User: The target is 50S ribosomal protein L7Ae from Piroplasmida: MSESTQNVEEPLVEESAYVSPIAKPRLGGKSLLRSLKLVKRAIAVEKLAKMNNTEGKGYSDLELTRLVKRGVQDVTKSLRKGATGIVLIASDVHPVDTVAHLPILCEELSLSYAYVTSKKILSDVCHSRRPTCVVLVVKPFNDFAKRISKLSDSDVSKLDYSELYNKVDVNIRKHHPFL
My starting minibinder is: MSEEEEAERERRFQEDFAVAYQLALRVFKRIMLMKRNLGDREAVRKYGREAEKLLREFEKAFEKVKRDFPEQKDAINFLRRRLEHFRSELRRLQ

Modelled complex:
């Protein structure tokens, strides 16, 4: 064990002290990191798909431009229209009624949901300067890997989040007292 | 009226609302389990009894929120709609 003073810098990422009393289940450690990685991959696919559409060259796939829904209204609307996926809710949303209907809607639809640390961590992974209370990551659809591979001549197989999605989904369902 | 008293009242509301909310989710799970097991009469009876017990606890928690925080209209309407839904579902499934 080292007795030397470690150079521990102050946290570079500010986290809210507030935790909503309804924020259960909360993801931590490896589970949190995997869920954030899932969001990052979905956004990367969206970005690549949007670039193809804008340049007007190669493969166009509109469904791959709509993999992440952001915000309470958009997520709620998408779920009621039949979208399926994993719902990630910030733990620091106040007042609690802002998001309280989402776990109930997810339970009705048998969809996985969980709470992540904060609005800031969600906005960071979404590359947004505005706080993000909730995201929905759309469940991979048929031919997902094949359709992603068509977005680029380069090997983009790493962007296929199907396996990661399944790991996150299974983990949430395994540890969720209500699903 | 002090800011400390207002903050304490808000904290107590949040705690009481969370209790009712968590009980609602537990009732909801039992109703979903009944729906997933409709062909198994014993399972439906078991989950139905569990749901009824949890529903009584939910009703008590909801009444406390209504009594102690009548100004919280949106939260009360949210919980009331849940109660009405649970009662309707349990009547239908039995």
């Amino acid at each position: 064990m080292s007795e030397s003073t470690q150079n521990v810098e102050e946290p570079l990422v500010e986290e809210s002290a507030y935790v909503s009393p309804i924020a259960k289940p909360r993801l931590g450690g490896k589970s949190l990191l995997r869920s954030l990685k899932l969001v990052k991959r979905a956004i990367a696919v969206e970005k690549l798909a949007k670039m193809n559409n804008t340049e007007g060259k190669g493969y166009s796939d509109l469904e791959l431009t709509r993999l992440v829904k952001r915000g309470v209204q958009d997520v709620t609307k998408s779920l009621r229209k039949g979208a399926t996926g994993i719902v990630l809710i910030a733990s620091d949303v106040h007042p609690v009624d802002t998001v309280a209907h989402l776990p109930i809607l997810c339970e009705e639809l048998s969809l996985s949901y969980a709470y992540v640390t904060s609005k800031k961590i969600l906005s960071d992974v979404c590359h947004s300067r505005r706080p993000t209370c909730v995201v929905l990551v759309v469940k991979p659809f048929n031919d997902f890997a094949k359709r992603i591979s068509k977005l680029s001549d380069s090997d983009v197989s790493k962007l296929d989040y199907s396996e990661l999605y399944n790991k996150v989904d299974v983990n949430i369902r395994k540890h969720h007292p209500f699903l | 009226m002090s800011e400390e008293e207002e903050a304490e009242r808000e904290r107590r509301f949040q705690e009481d609302f969370a209790v009712a909310y968590q009980l609602a989710l537990r009732v909801f799970k039992r109703i979903m389990l009944m729906k997933r097991n409709l062909g198994d009469r014993e399972a439906v009876r078991k989950y139905g009894r569990e749901a009824e017990k949890l529903l009584r606890e939910f009703e008590k928690a909801f009444e406390k929120v209504k009594r102690d925080f009548p100004e919280q209209k949106d939260a009360i309407n949210f919980l009331r709609r849940r109660l009405e839904h649970f009662r309707s579902e349990l009547r239908r499934l039995q």

Reply: All structures and binding outcomes here are computed, not measured.

User: Binder Q14 touches target V96, L25 meets target I104 and F178, and R82 also meets I104. Would ordering Q14->W + L25->Y + R82->M give me a better binder?

Reply: No, a worse one is predicted. No reliable pose emerges, so contacts cannot explain why.

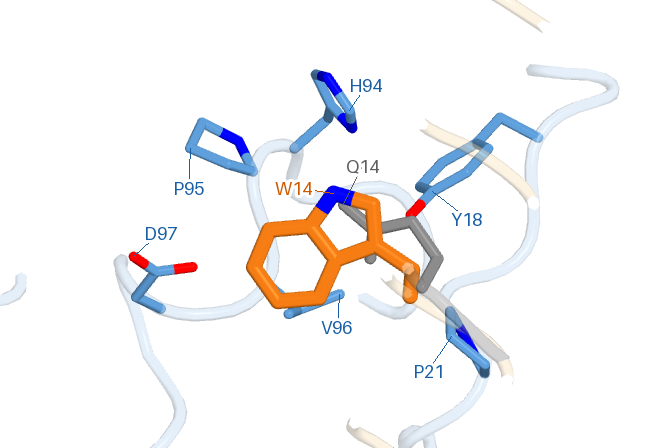
Q14->W overlaid on the parent's pose, old side chain gray and new orange, with target Y18, H94 and V96 in blue. Each close-up shows one of several predicted models, with close polar atoms joined by dashes; the text follows the consensus of the predictions, so the two can differ.

User: Binder E10 grazes target H94, while Q22 and L25 share target F178. Is E10->Q + Q22->Y + L25->W likely to hurt the interaction?

Reply: Yes, it is predicted to hurt badly. The placement is uncertain, though two added aromatic side chains may crowd target F178.

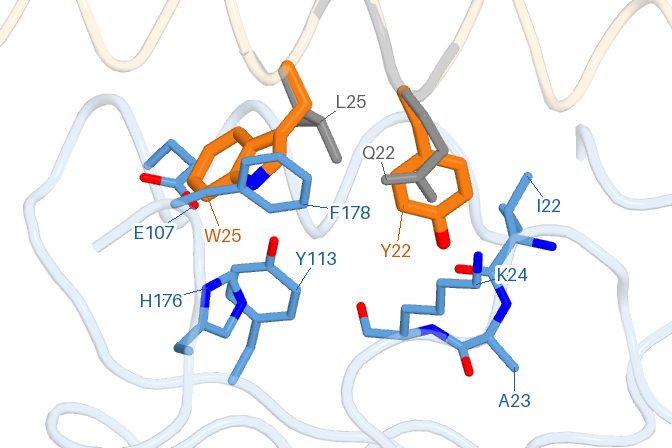
Q22->Y + L25->W overlaid on the parent's pose, near target K24, E107 and F178.

User: Binder Y21 contacts target I22, A100, P103 and I104. Does Y21->H raise, lower or preserve binding?

Reply: It preserves predicted binding, and the parent stays. Histidine loses target I104 but keeps tyrosine's hydrogen bond to the A100 backbone, so a smaller ring seems sufficient.

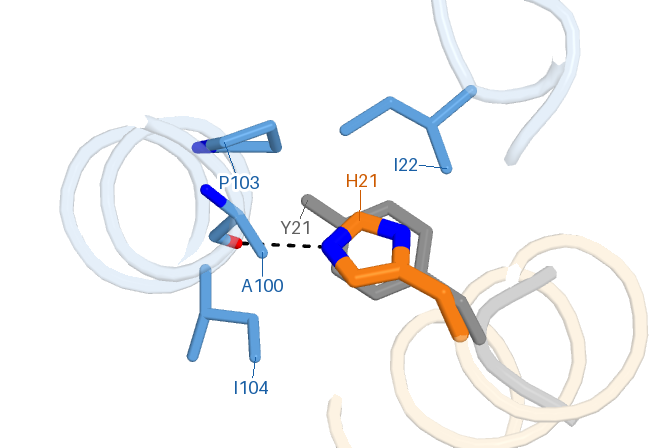
Y21->H beside target I22, A100, P103 and I104.

User: Binder A18 rests against target P21. Would A18->L make a better binder?

Reply: No, the prediction is worse, with no dependable pose. Leucine may be too large for the space.

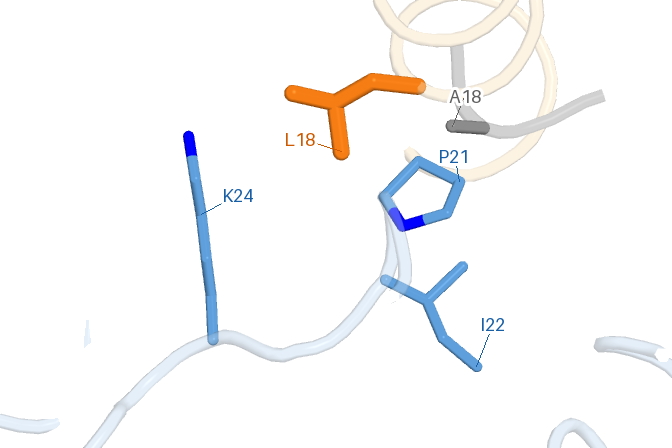
A18->L beside target P21, I22 and K24.

User: Binder E10, Q14 and Y21 lie by target H94, V96 and A100, respectively. Could you tell me whether E10->Q + Q14->E + Y21->F hurts?

Reply: No, the modelled interaction stays about the same. Binder E14 hydrogen-bonds to target Y18 and H94, while F21, lacking a hydroxyl, loses the backbone bond to target A100. Gain and loss may cancel.

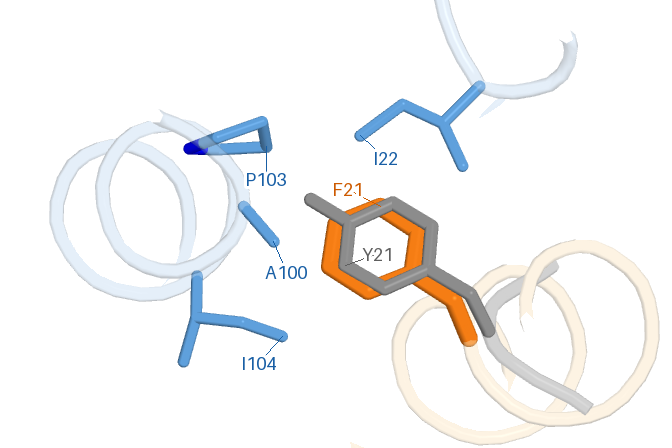
Y21->F with target I22, A100, P103 and I104.

User: What does Q14->E alone, at the contact with target V96, do to binding?

Reply: It raises predicted binding, and this variant becomes the parent. Glutamate keeps target V96, adds P21 and hydrogen-bonds to Y18 and H94. Its carboxylate probably suits those two donors better than an amide does.

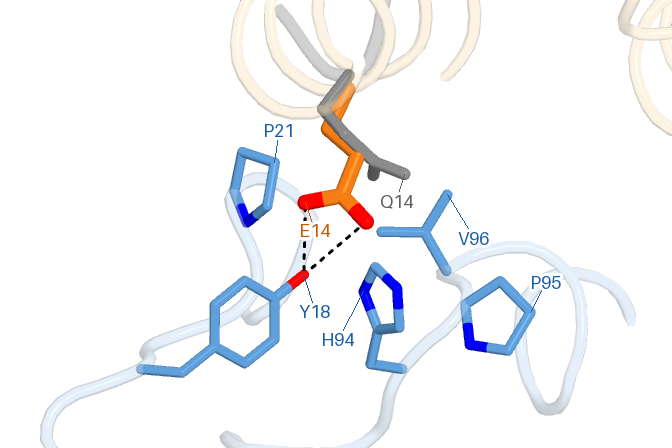
Q14->E among target Y18, P21, H94 and V96.

User: In this parent, binder K29 forms a salt bridge with target E107 and touches F178 and L179. Would ordering K29->R get me a better binder?

Reply: Yes, a better one is predicted, and it becomes the parent. Arginine keeps the bridge and lies against target H176 and F178, whose rings may suit its flat guanidinium group.

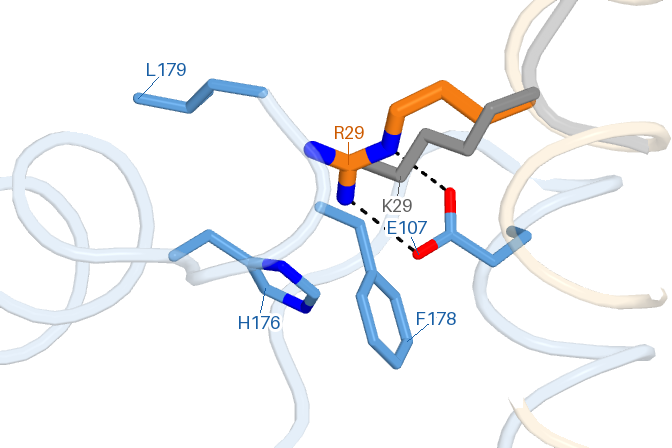
K29->R with target E107, H176, F178 and L179.

User: Binder E10 hydrogen-bonds to target H94, E14 to target Y18 and H94, and Y21 to target A100. Is E10->Q + E14->Y + Y21->I likely to hurt?

Reply: Yes, severely, by prediction. No credible pose remains. Disrupting those bonds is a plausible cause, but no single replacement can be blamed.

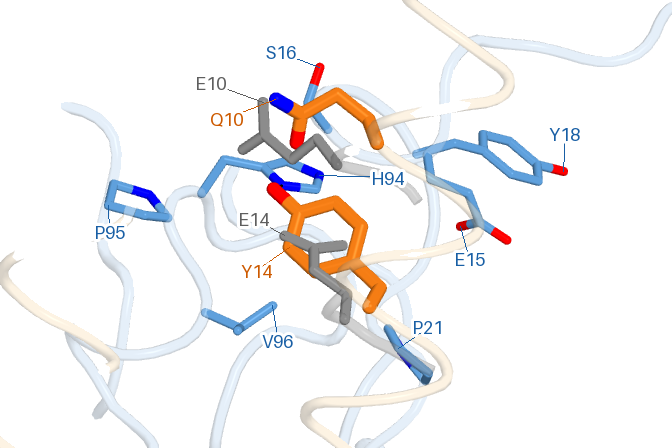
E10->Q + E14->Y near target Y18, H94 and V96.

User: Binder L25 sits against target P103, I104 and F178. Does L25->G raise, lower or preserve binding?

Reply: It sharply lowers predicted binding. The binder shifts, and glycine only brushes target P177 and F178. Removing the side chain probably empties a hydrophobic contact and may loosen the helix.

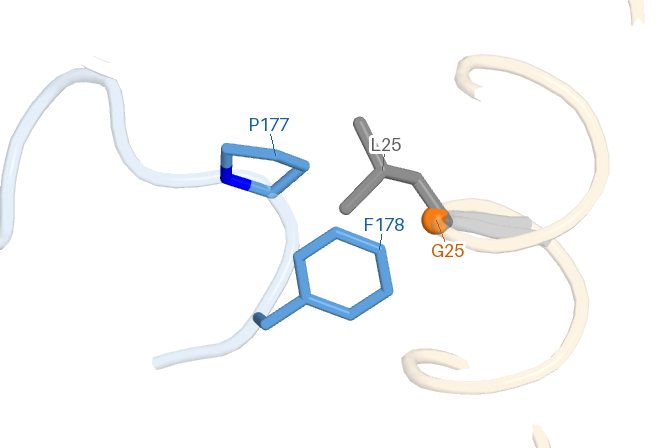
L25->G near target P177 and F178, with the parent overlaid on the new pose.

User: Binder Y21 bonds to target A100, F28 contacts target I104, E107 and E108, and R82 also reaches I104. Would Y21->H + F28->L + R82->L give a better binder?

Reply: Yes, a far better one is predicted, and all three carry into the new parent. They keep the same partners, while binder F13 gains target V96 and binder F17 gains target D97 and A100. The leucines may fit better around the target's hydrophobic I104, although this variant cannot separate their effects.

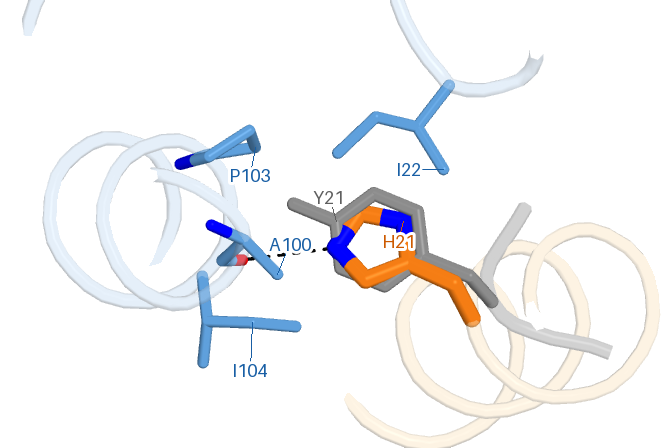
Y21->H against target I22, A100, P103 and I104.

User: Binder E10 skims target H94, E14 bonds to target Y18 and H94, and F17 covers target I22, V96, D97 and A100. Would E10->M + E14->T + F17->R harm the interaction?

Reply: Yes, a large loss is expected. Threonine lacks both hydrogen bonds, and arginine forms a salt bridge with target D97 but gives up I22 and A100. The new charge pair apparently cannot compensate.

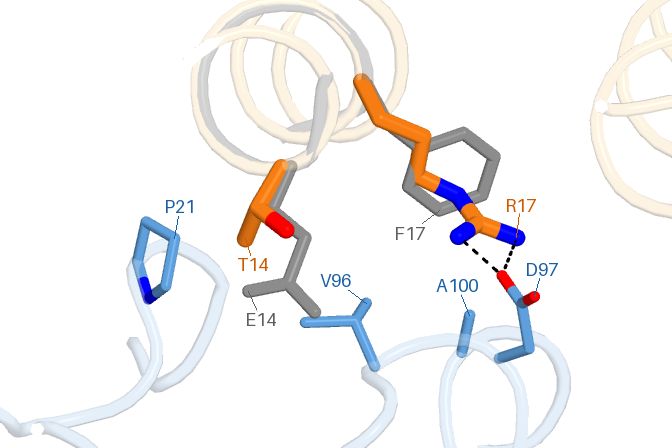
E14->T + F17->R near target P21, V96 and D97, with the parent overlaid on the new pose.

User: Binder L25 and L28 share target I104, while binder E84 has no steady partner. How does L25->A + L28->H + E84->R affect binding?

Reply: It greatly lowers computed binding. Binder A25 and H28 both lose target I104, and R84 stays out of steady contact. Uncovering that hydrophobic residue is the likely cost.

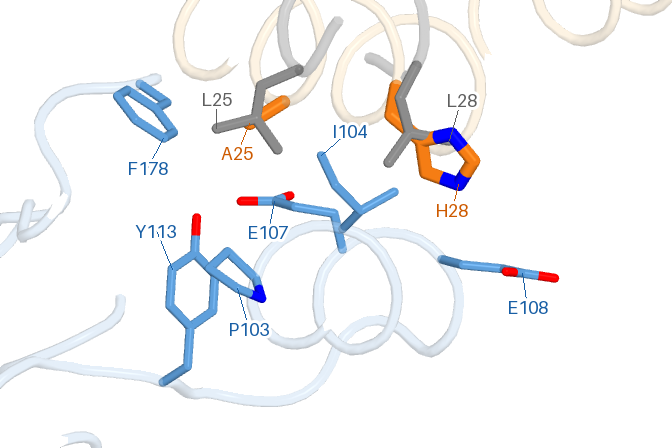
L25->A + L28->H with target P103, I104, E107 and E108.

User: Binder L25 meets target P103 and I104, R29 pairs with target E107, and F78 touches target A100 and H101. Would ordering L25->A + R29->K + F78->Y improve my binder?

Reply: No, it is predicted to be far worse. Lysine keeps the salt bridge, but alanine loses target P103 and I104, and tyrosine loses A100. Earlier single replacements suggest that shrinking binder L25 and reverting R29 both contribute.

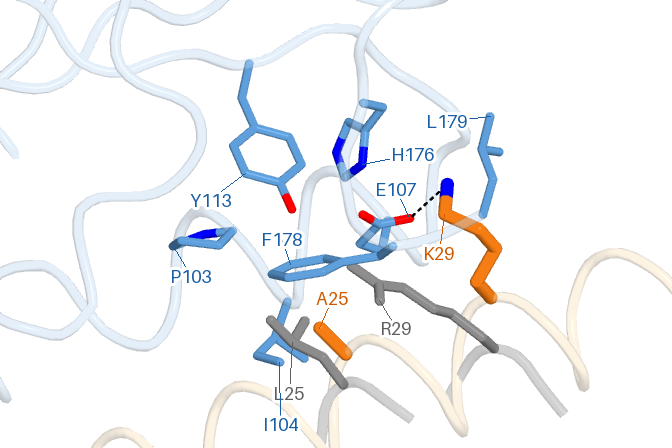
L25->A + R29->K near target I104, E107, F178 and L179.

User: Binder M32 touches target E108 and F178, L33 shares F178, and A75 meets target D97. Is M32->K + L33->A + A75->V likely to hurt?

Reply: No, predicted binding stays about level, and the parent stands. Lysine hydrogen-bonds to target S110 and the E107 and F178 backbones, alanine loses F178, and valine keeps D97. The new bonds may merely offset lost packing.

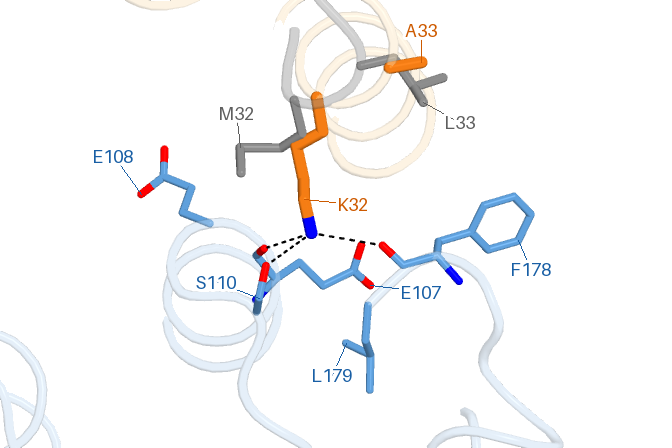
M32->K + L33->A beside target E107, S110 and F178.

User: Binder F17 spans target I22, V96, D97 and A100, while binder L28 and L82 reach target I104 from the first and third helices. Does F17->H + L28->F + L82->F raise, lower or preserve binding?

Reply: It lowers predicted binding steeply. Histidine holds on to target V96 only, and binder F28 loses target I104, though binder F82 still touches it. The smaller, more polar histidine probably covers this largely hydrophobic patch poorly, and two phenylalanines may fit less neatly than the leucines. Any of the three could contribute.

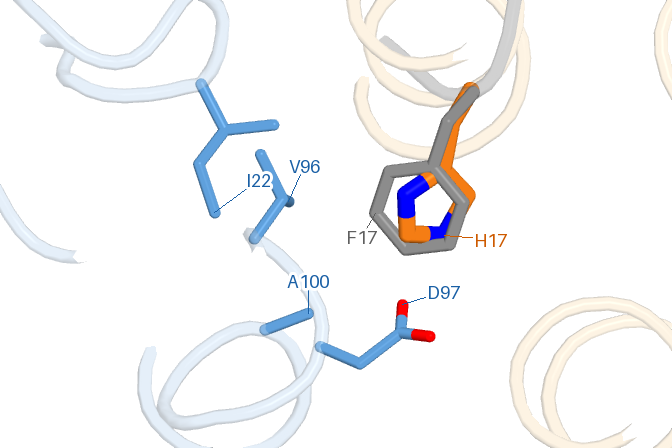
F17->H near target I22, V96, D97 and A100.

User: Binder L33 leans on target F178. Would ordering L33->A alone give me a better binder than I have now?

Reply: No, an equivalent one is predicted, and it is not carried forward. Alanine makes no lasting contact, so leucine's packing here seems dispensable.

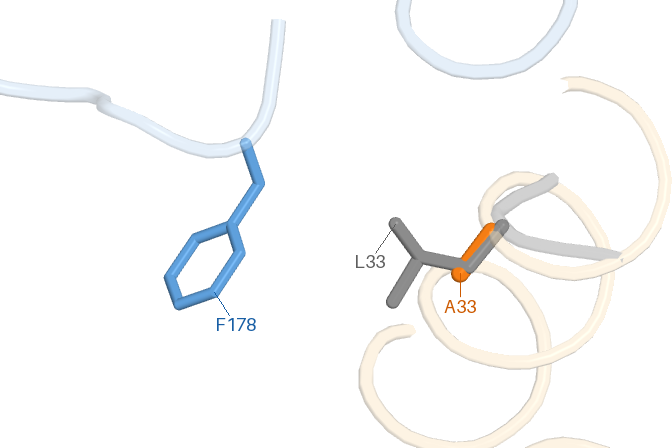
L33->A beside target F178.

User: Binder D74, on the third helix, sits close to target D97, another negative charge. Is D74->N likely to hurt the interaction?

Reply: No, the modelled interaction stays about the same, and the parent remains. Asparagine removes the like-charge pairing but only grazes target D97. The repulsion was probably mild, perhaps because water screens it.

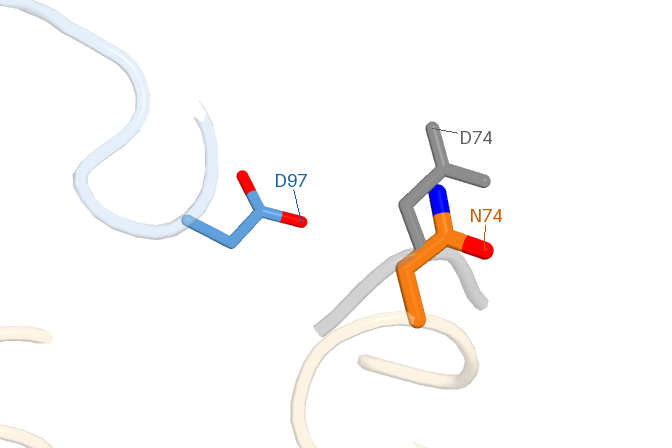
D74->N beside target D97.

User: Which design comes out best, and what does this target want from a binder?

Reply: The best carries Q14->E + Y21->H + F28->L + K29->R + R82->L. It has a confidently modelled interface and is predicted to bind far better than the start.
Its sequence is: MSEEEEAERERRFEEDFAVAHQLALRVLRRIMLMKRNLGDREAVRKYGREAEKLLREFEKAFEKVKRDFPEQKDAINFLRRLLEHFRSELRRLQ

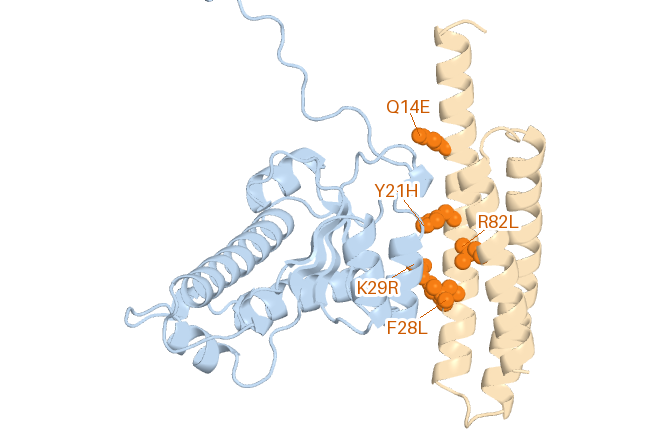
The whole final complex, target pale blue and binder pale orange, with side chains that differ from the start as orange spheres.

The binder's first helix carries most of the interface, supported by the third. The predictions favor leucines at binder positions 25, 28 and 82 around target I104. The evidence is clearest at 25, where every variant with a smaller or bulkier residue fares worse, while the other two arrive together in one group. They also favor keeping binder F17 over target I22, V96 and A100, and a small alanine at binder position 18 against target P21.

On either side of this hydrophobic centre, the predictions favor glutamate at binder position 14, bonding to target Y18 and H94, and arginine over lysine at binder position 29, pairing with target E107 beside F178. At binder position 21, histidine and tyrosine do about equally well, each donating a hydrogen bond to the target's A100 backbone.

They argue against bulk at binder position 18, resizing binder L25, or trading hydrophobic packing for polar side chains, even when a salt bridge results. Trimming binder L33 or neutralizing binder D74 makes little predicted difference.